Target, an ANTAR domain-containing protein from bacteria: MSHIIVVFPRRDNAVNIRNVLVRAGMEVSAVCLTGAKVLQYVDNWSDGIVVCGYRLQDMQYTELREALPFSFDMLLVAPPSKWMDELPEGVVGLPLPIKVYDLVSTMEMLQQSQERERKKRKERSRKRNDAEKKLVDQAKALLMERNNMSEDEAHRYLQKSSMDSGTNLTETAQMILTILNE

Starting binder: GKPSKKLRELEYSIYANLKMEQADSPEDAKREIKKYATRESLEFMYRKFKEKGVHPEIVEYIYSLLQ

Structure prediction before any mutation:
Amino acid sequence: MSHIIVVFPRRDNAVNIRNVLVRAGMEVSAVCLTGAKVLQYVDNWSDGIVVCGYRLQDMQYTELREALPFSFDMLLVAPPSKWMDELPEGVVGLPLPIKVYDLVSTMEMLQQSQERERKKRKERSRKRNDAEKKLVDQAKALLMERNNMSEDEAHRYLQKSSMDSGTNLTETAQMILTILNE
Amino acid sequence: GKPSKKLRELEYSIYANLKMEQADSPEDAKREIKKYATRESLEFMYRKFKEKGVHPEIVEYIYSLLQ
């Protein structure tokens, strides 16, 4: 599940928002009063949702949005007059006066969106790893066939070529495939 | 349908707290309260702030709106 961080400049307000989310069955990973503290937490996490007010102790929400990784969404809880023109990409606004149902529903929607994006990243990573393995296996097979190497010899040749050329194993394999297949 | 009284009071409490937290000035707070106020929310805020002895300028303004 995505990490949830609640950040508001007053602790009692941040705790109140956290308590609403917890009562709705969500796990809140951190309660912060500053943007700097949020950035310390997110450095350790791959994705998440930041629930914040217009102004924090050390910065405004726009400054925090700019510093947050793309993988983090922001839910701004503020009067609509504080975002009248437009919200930055990656920020969803929840207007004051707040409706608890709207807060919970919006958080559930953001969590679902984050879960879909996590699954896409895992699938892309798996496909990339599979493609990289295929390239390495293909290069070994070509070396074994055309240069009469054993599998061990082909493996060591790829490793040495990778070290000598300063490229990773996948890049080395691609170069070998390109050279030997013309 | 309308939410329960307990839920509405929780929402008003969150609203009152965050509104004062995010206001740029007393004038900003008054403007936002007037823009979004219902009679029920004004009565809640009046009672809450008066009981805590905070935001006297805002309390006076809310009183004027309730008249």
């Amino acid at each position: 599940m995505s990490h949830i961080i609640v950040v508001f400049p007053r602790r009692d307000n941040a705790v109140n928002i956290r308590n609403v989310l917890v009562r709705a069955g969500m796990e809140v990973s951190a309660v912060c009063l500053t943007g700097a503290k949020v950035l310390q937490y997110v450095d350790n996490w791959s994705d998440g949702i930041v629930v914040c007010g217009y102004r924090l102790q050390d910065m405004q929400y726009t400054e925090l949005r700019e510093a947050l990784p793309f993988s983090f969404d922001m839910l701004l809880v503020a009067p609509p007059s504080k975002w009248m023109d437009e919200l930055p990409e990656g920020v969803v606004g929840l207007p004051l006066p707040i409706k608890v149902y709207d807060l919970v529903s919006t958080m559930e929607m953001l969590q679902q969106s984050q879960e879909r994006e996590r699954k896409k990243r895992k699938e892309r990573s798996r496909k990339r790893n599979d493609a990289e393995k295929k390239l390495v296996d293909q290069a070994k097979a070509l070396l074994m066939e055309r240069n009469n190497m054993s599998e061990d010899e082909a493996h060591r040749y790829l490793q040495k070529s990778s070290m000598d050329s300063g490229t990773n194993l996948t890049e080395t394999a691609q170069m070998i495939l390109t050279i030997l297949n013309e | 349908g309308k939410p329960s009284k307990k839920l509405r009071e929780l929402e008003y409490s969150i609203y009152a707290n965050l509104k004062m937290e995010q206001a740029d000035s007393p004038e900003d707070a008054k403007r936002e309260i007037k823009k979004y106020a219902t009679r029920e929310s004004l009565e809640f805020m009046y009672r809450k702030f008066k009981e805590k002895g905070v935001h006297p300028e805002i309390v006076e303004y809310i009183y004027s709106l309730l008249q």

All structures and binding outcomes here are computational predictions, and none has been measured.

## Candidate 1

Q: Binder Ser41, in helix 3, has no steady target contact. How would you describe the impact of S41M on binding?

A: Positive, by prediction. Met41 packs against target Pro97, probably because its longer, nonpolar side chain reaches a ring that serine cannot. This becomes the parent sequence, on which further mutations are made.

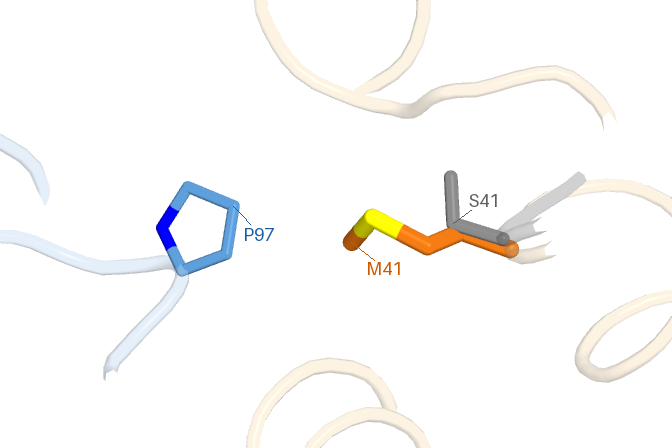
S41M beside target Pro97, with the old side chain gray, the new one orange and the target blue. Here and below, any dashes link polar atoms that lie close in one sampled model; a bond that most other predictions lack is treated as absent in the text.

## Candidate 2

Q: Binder Lys19, in helix 1, grazes target Pro79 and Leu96. Is it true that K19L would leave binding unaffected?

A: No, predicted binding rises sharply. Leu19 also only grazes them, but binder Gln22 gains contacts with target Gly53, Tyr54 and Pro79. Removing a charge beside nonpolar residues may let the helix settle better. K19L joins the parent sequence.

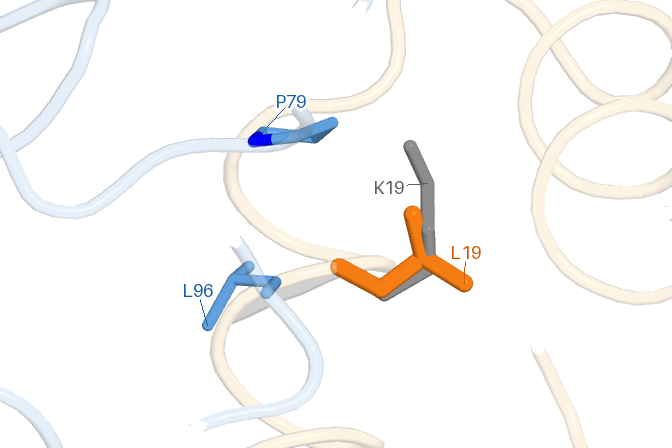
K19L beside target Pro79 and Leu96.

## Candidate 3

Q: Binder Glu21 (helix 1) hydrogen-bonds to target Arg10 and Asn13, Ala23 (loop) to target Arg55, and Glu32 (helix 2) to target Ser81. Do E21H, A23L and E32Q together raise binding?

A: They don't; they greatly lower predicted binding. His21 touches only target Arg10, Leu23 meets target Pro79, and Gln32 makes little contact. The lost hydrogen bonds probably matter, though no single mutation can be blamed.

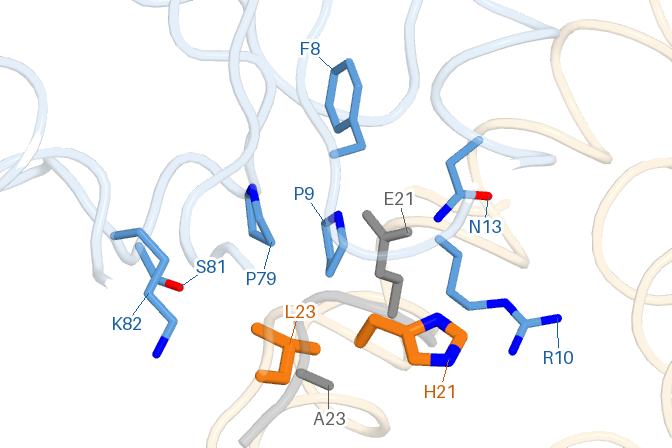
E21H and A23L near target Arg10, Asn13 and Pro79.

## Candidate 4

Q: Binder Gln22, in helix 1, hydrogen-bonds to the backbone of target Tyr54 and Val77. If Q22Y were made, would binding suffer?

A: Yes, predicted binding suffers badly. Tyr22 touches more target residues, including Leu96, but loses the Tyr54 bond, while binder Glu21, Ala23 and Glu32 each lose a contact. The rigid ring may push its neighbours out of place.

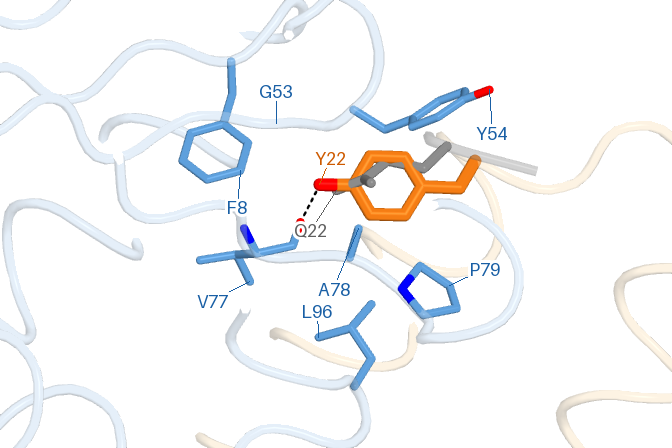
Q22Y among target Tyr54, Val77 and Leu96.

## Candidate 5

Q: Binder Leu19 brushes target Pro79 and Leu96, while Glu21 and Gln22 hydrogen-bond to the target's backbone. Plainly, do L19Y, E21Y and Q22T together help or harm binding?

A: They harm it severely in the prediction. No reliable bound arrangement emerges, so contacts cannot explain the result.

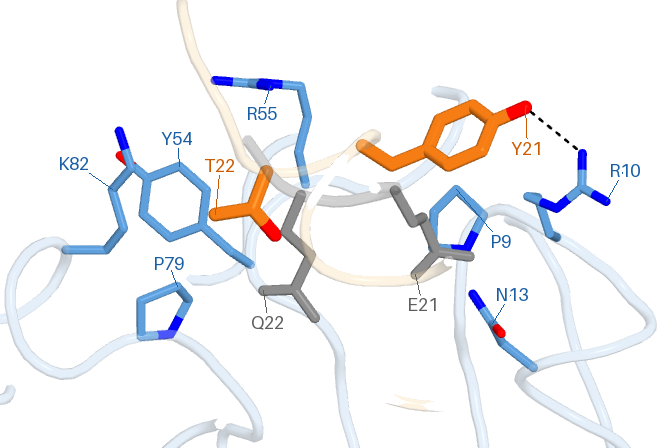
Q22T and E21Y with target Arg10, Asn13 and Tyr54.

## Candidate 6

Q: Binder Glu21, Gln22 and Glu32 hydrogen-bond to target Asn13, Val77 and Ser81, respectively. How would you describe the combined impact of E21M, Q22W and E32H?

A: Strongly negative, most likely. The model cannot place the binder with confidence. Replacing three hydrogen-bonding side chains at once may remove too much anchoring.

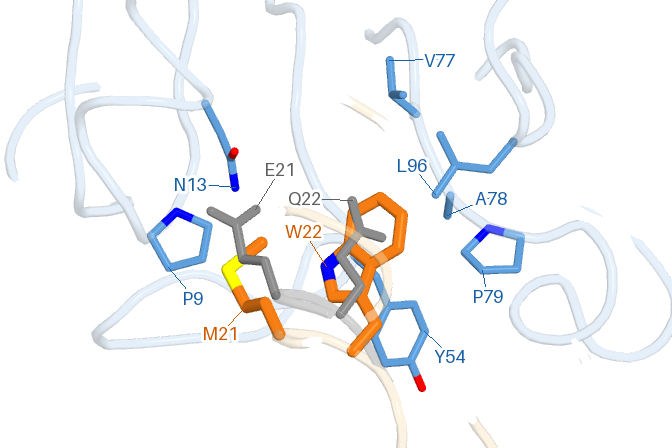
Q22W and E21M with target Pro9, Asn13 and Tyr54.

## Candidate 7

Q: Binder Tyr15, in helix 1, rests on target Leu96 and Pro97. Is it true that Y15W would leave binding unaffected?

A: Yes, predicted binding is essentially unaffected. Trp15 covers the same pair, suggesting either aromatic ring serves. Binder Glu11 gains a salt bridge to target Lys99, while binder Gln22 loses contacts. The parent sequence keeps Tyr15.

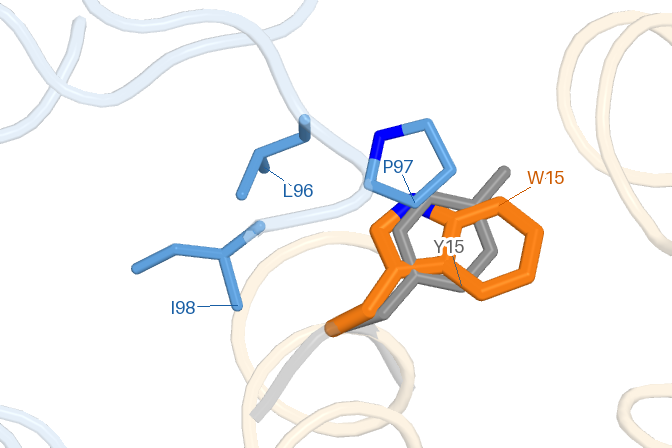
Y15W beside target Leu96, Pro97 and Ile98.

## Candidate 8

Q: In helix 1, binder Glu11 and Glu21 hydrogen-bond to the backbone of target Val100 and Arg10, respectively, and Leu19 skims target Leu96. Do E11Q, L19E and E21H together raise binding?

A: They don't; predicted binding falls steeply, with no dependable complex to inspect. A charge returning to position 19 could contribute, but its effect is not isolated.

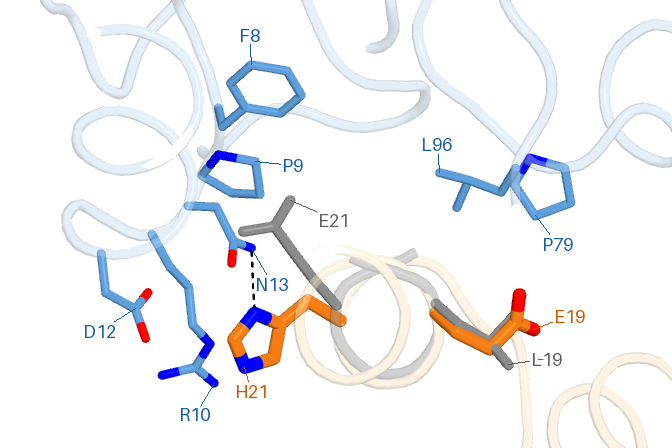
E21H and L19E with target Arg10, Asn13 and Leu96.

## Candidate 9

Q: Along helix 1, binder Leu7 touches target Val100, Leu18 touches target Phe8, Asn13 and Leu96, and Glu21 bonds to target Arg10 and Asn13. If L7W, L18M and E21S were made, would binding suffer?

A: Yes, predicted binding suffers greatly. Trp7 adds target Arg23 and Met18 adds target Ile17, but Ser21 loses target Pro9 and the Arg10 backbone bond. Binder Gln22 also loses contacts. The extra packing apparently cannot compensate.

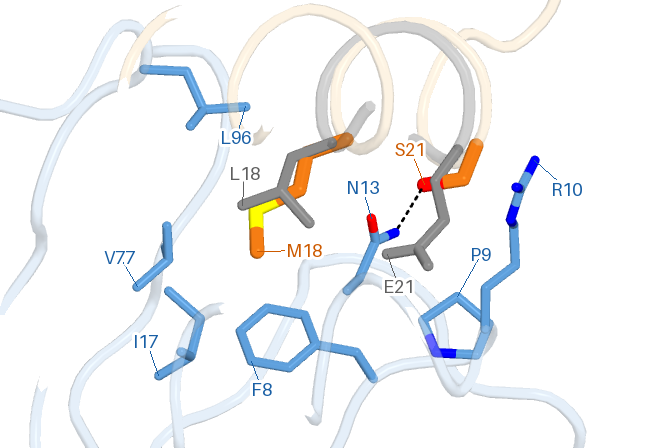
L18M and E21S near target Phe8, Arg10 and Ile17.

## Candidate 10

Q: Binder Ile14, in helix 1, lies against target Ile98. Plainly, does I14W help or harm binding?

A: It harms predicted binding. Trp14 additionally reaches target Ile17, Val20, Val100 and Leu103, but binder Glu11 and Tyr36 lose packing against target Val100 and Pro97, respectively. Its bulk may shift the binder.

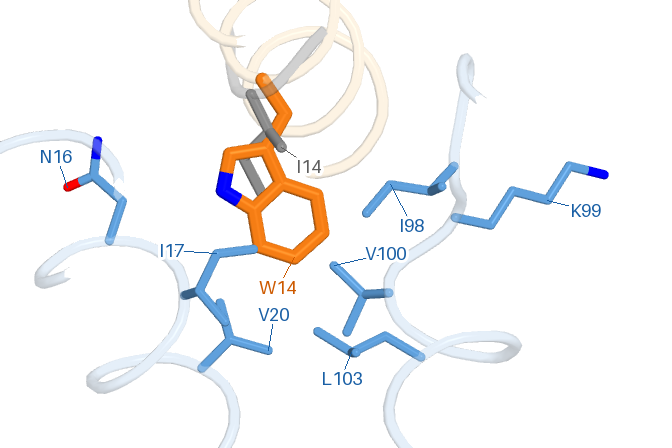
I14W among target Ile17, Val20, Ile98 and Val100.

## Candidate 11

Q: Binder Gln22 nestles against target Gly53, Tyr54, Ala78 and Pro79. How would you describe the impact of Q22D?

A: Negative, most likely. Asp22 packs only against target Pro79 and loses the hydrogen bonds to target Tyr54 and Val77. It is probably too short to fill the site, and its charge may be unwelcome.

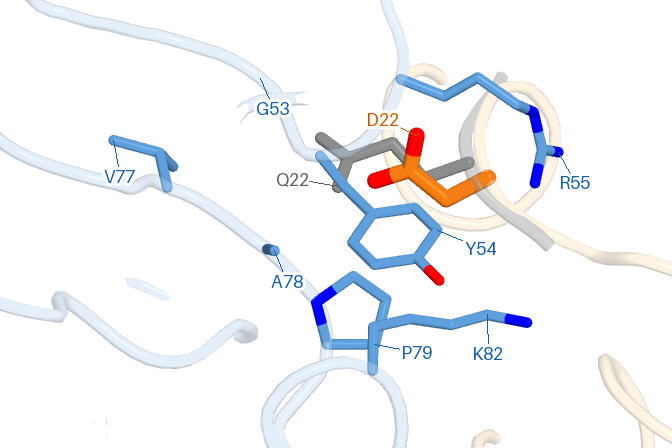
Q22D near target Tyr54, Val77 and Pro79.

## Candidate 12

Q: Binder Ile14 touches target Ile98, Asn17 (helix 1) grazes target Asn13 and Asn16, and Asp28 (helix 2) forms a salt bridge with target Lys82. Is it true that I14L, N17D and D28E would leave binding unaffected?

A: No, predicted binding rises. Leu14 adds target Asn16, the Asp17 backbone hydrogen-bonds to target Asn13, and Glu28 keeps the salt bridge. These modest changes may refine the fit, though none earns individual credit. All three join the parent sequence.

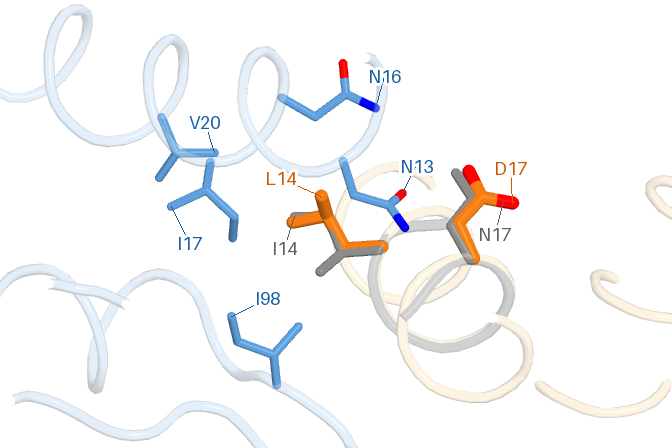
I14L and N17D beside target Asn13, Asn16 and Ile98.

## Candidate 13

Q: Binder Glu11 touches target Lys99 and Val100, Tyr15 touches target Leu96 and Pro97, and Tyr36 (helix 2) touches target Pro80 and Pro97. Do E11D, Y15I and Y36F together raise binding?

A: They don't; predicted binding drops sharply. The new residues lose packing against target Val100, Leu96 and Pro80, respectively, and binder Leu7, Leu14 and Met41 also lose contacts. Smaller side chains probably loosen the fit along this stretch.

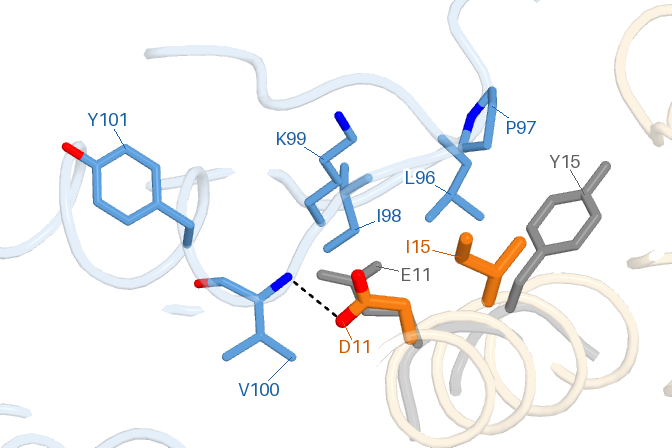
E11D and Y15I near target Leu96, Pro97, Lys99 and Val100.

## Candidate 14

Q: Binder Gln22 still hydrogen-bonds to the backbone of target Tyr54 and Val77. If Q22M were made, would binding suffer?

A: No, it is expected to hold steady. Met22 loses those bonds but packs against both residues and target Phe8. A flexible side chain of similar length seemingly trades hydrogen bonding for packing. The parent sequence keeps Gln22.

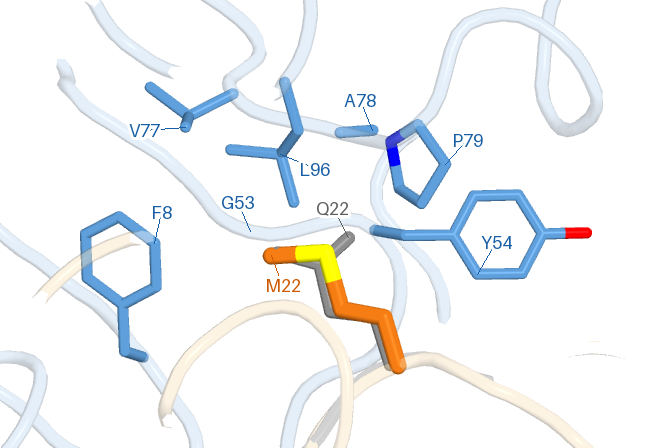
Q22M among target Phe8, Tyr54 and Val77.

## Candidate 15

Q: Binder Asp24, in a loop, forms salt bridges with target Arg55 and Lys82. Plainly, does D24N help or harm binding?

A: Neither, really, as modelled. Asn24 hydrogen-bonds to both partners, suggesting the charge is dispensable. The parent sequence keeps Asp24.

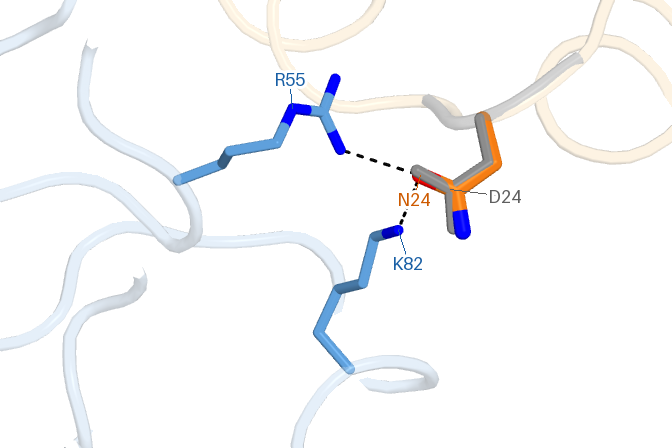
D24N beside target Arg55 and Lys82.

## Candidate 16

Q: Binder Tyr36 sits against target Pro80 and Pro97. How would you describe the impact of Y36F alone?

A: Negligible, most likely. Phe36 keeps both contacts, so the hydroxyl seems unnecessary. This points toward E11D, Y15I or the combination as the trouble in candidate 13. The parent sequence keeps Tyr36.

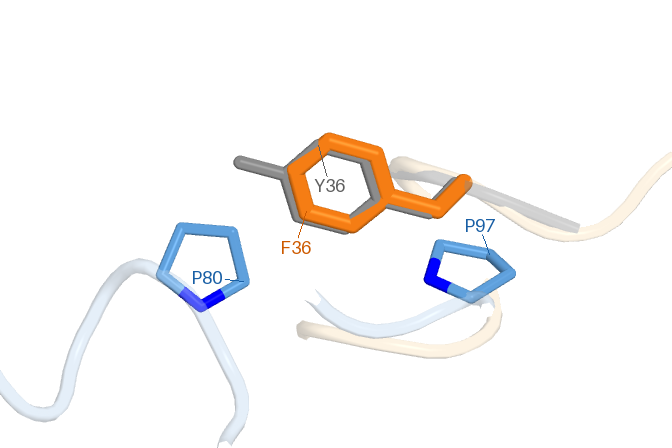
Y36F beside target Pro80 and Pro97.

## Candidate 17

Q: Binder Glu11 lies against target Lys99 and hydrogen-bonds to the backbone of target Val100. Is it true that E11R would leave binding unaffected?

A: No, predicted binding drops steeply. Arg11 merely brushes target Ile98 and Val100. Its side chain cannot accept the backbone hydrogen bond and is probably repelled by target Lys99.

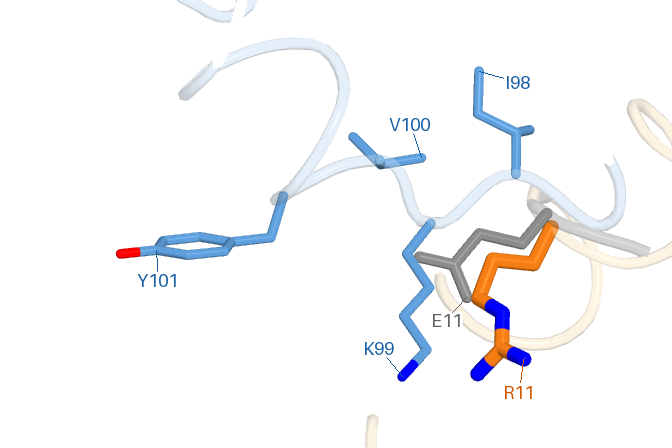
E11R near target Ile98, Lys99 and Val100.

## What the predictions favor

Candidate 12 is the overall best, carrying I14L, N17D, K19L, D28E and S41M, and is predicted to bind far better than the start.

Its sequence: GKPSKKLRELEYSLYADLLMEQADSPEEAKREIKKYATREMLEFMYRKFKEKGVHPEIVEYIYSLLQ

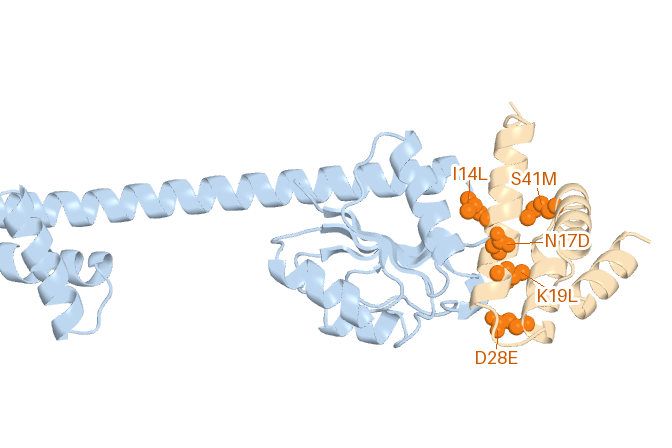
The final complex, with the target pale blue, the binder pale orange and side chains that differ from the start as orange spheres.

Binder helix 1 carries most of the interface. The predictions favor glutamate at positions 11 and 21, hydrogen-bonding to the backbone of target Val100 and Arg10, although Glu21 is only ever replaced alongside other mutations. Binder position 22 suits flexible, medium-length glutamine or methionine. Between these anchors, the favored binder has leucines at 14, 18 and 19 and an aromatic ring at 15.

Elsewhere on the binder, the predictions favor methionine at 41 against target Pro97, and accept tyrosine or phenylalanine at 36 and aspartate or asparagine at 24. They disfavor arginine at 11, lysine at 19, aspartate at 22, and bulky rings at 14 or 22, which add contacts of their own while other residues lose theirs.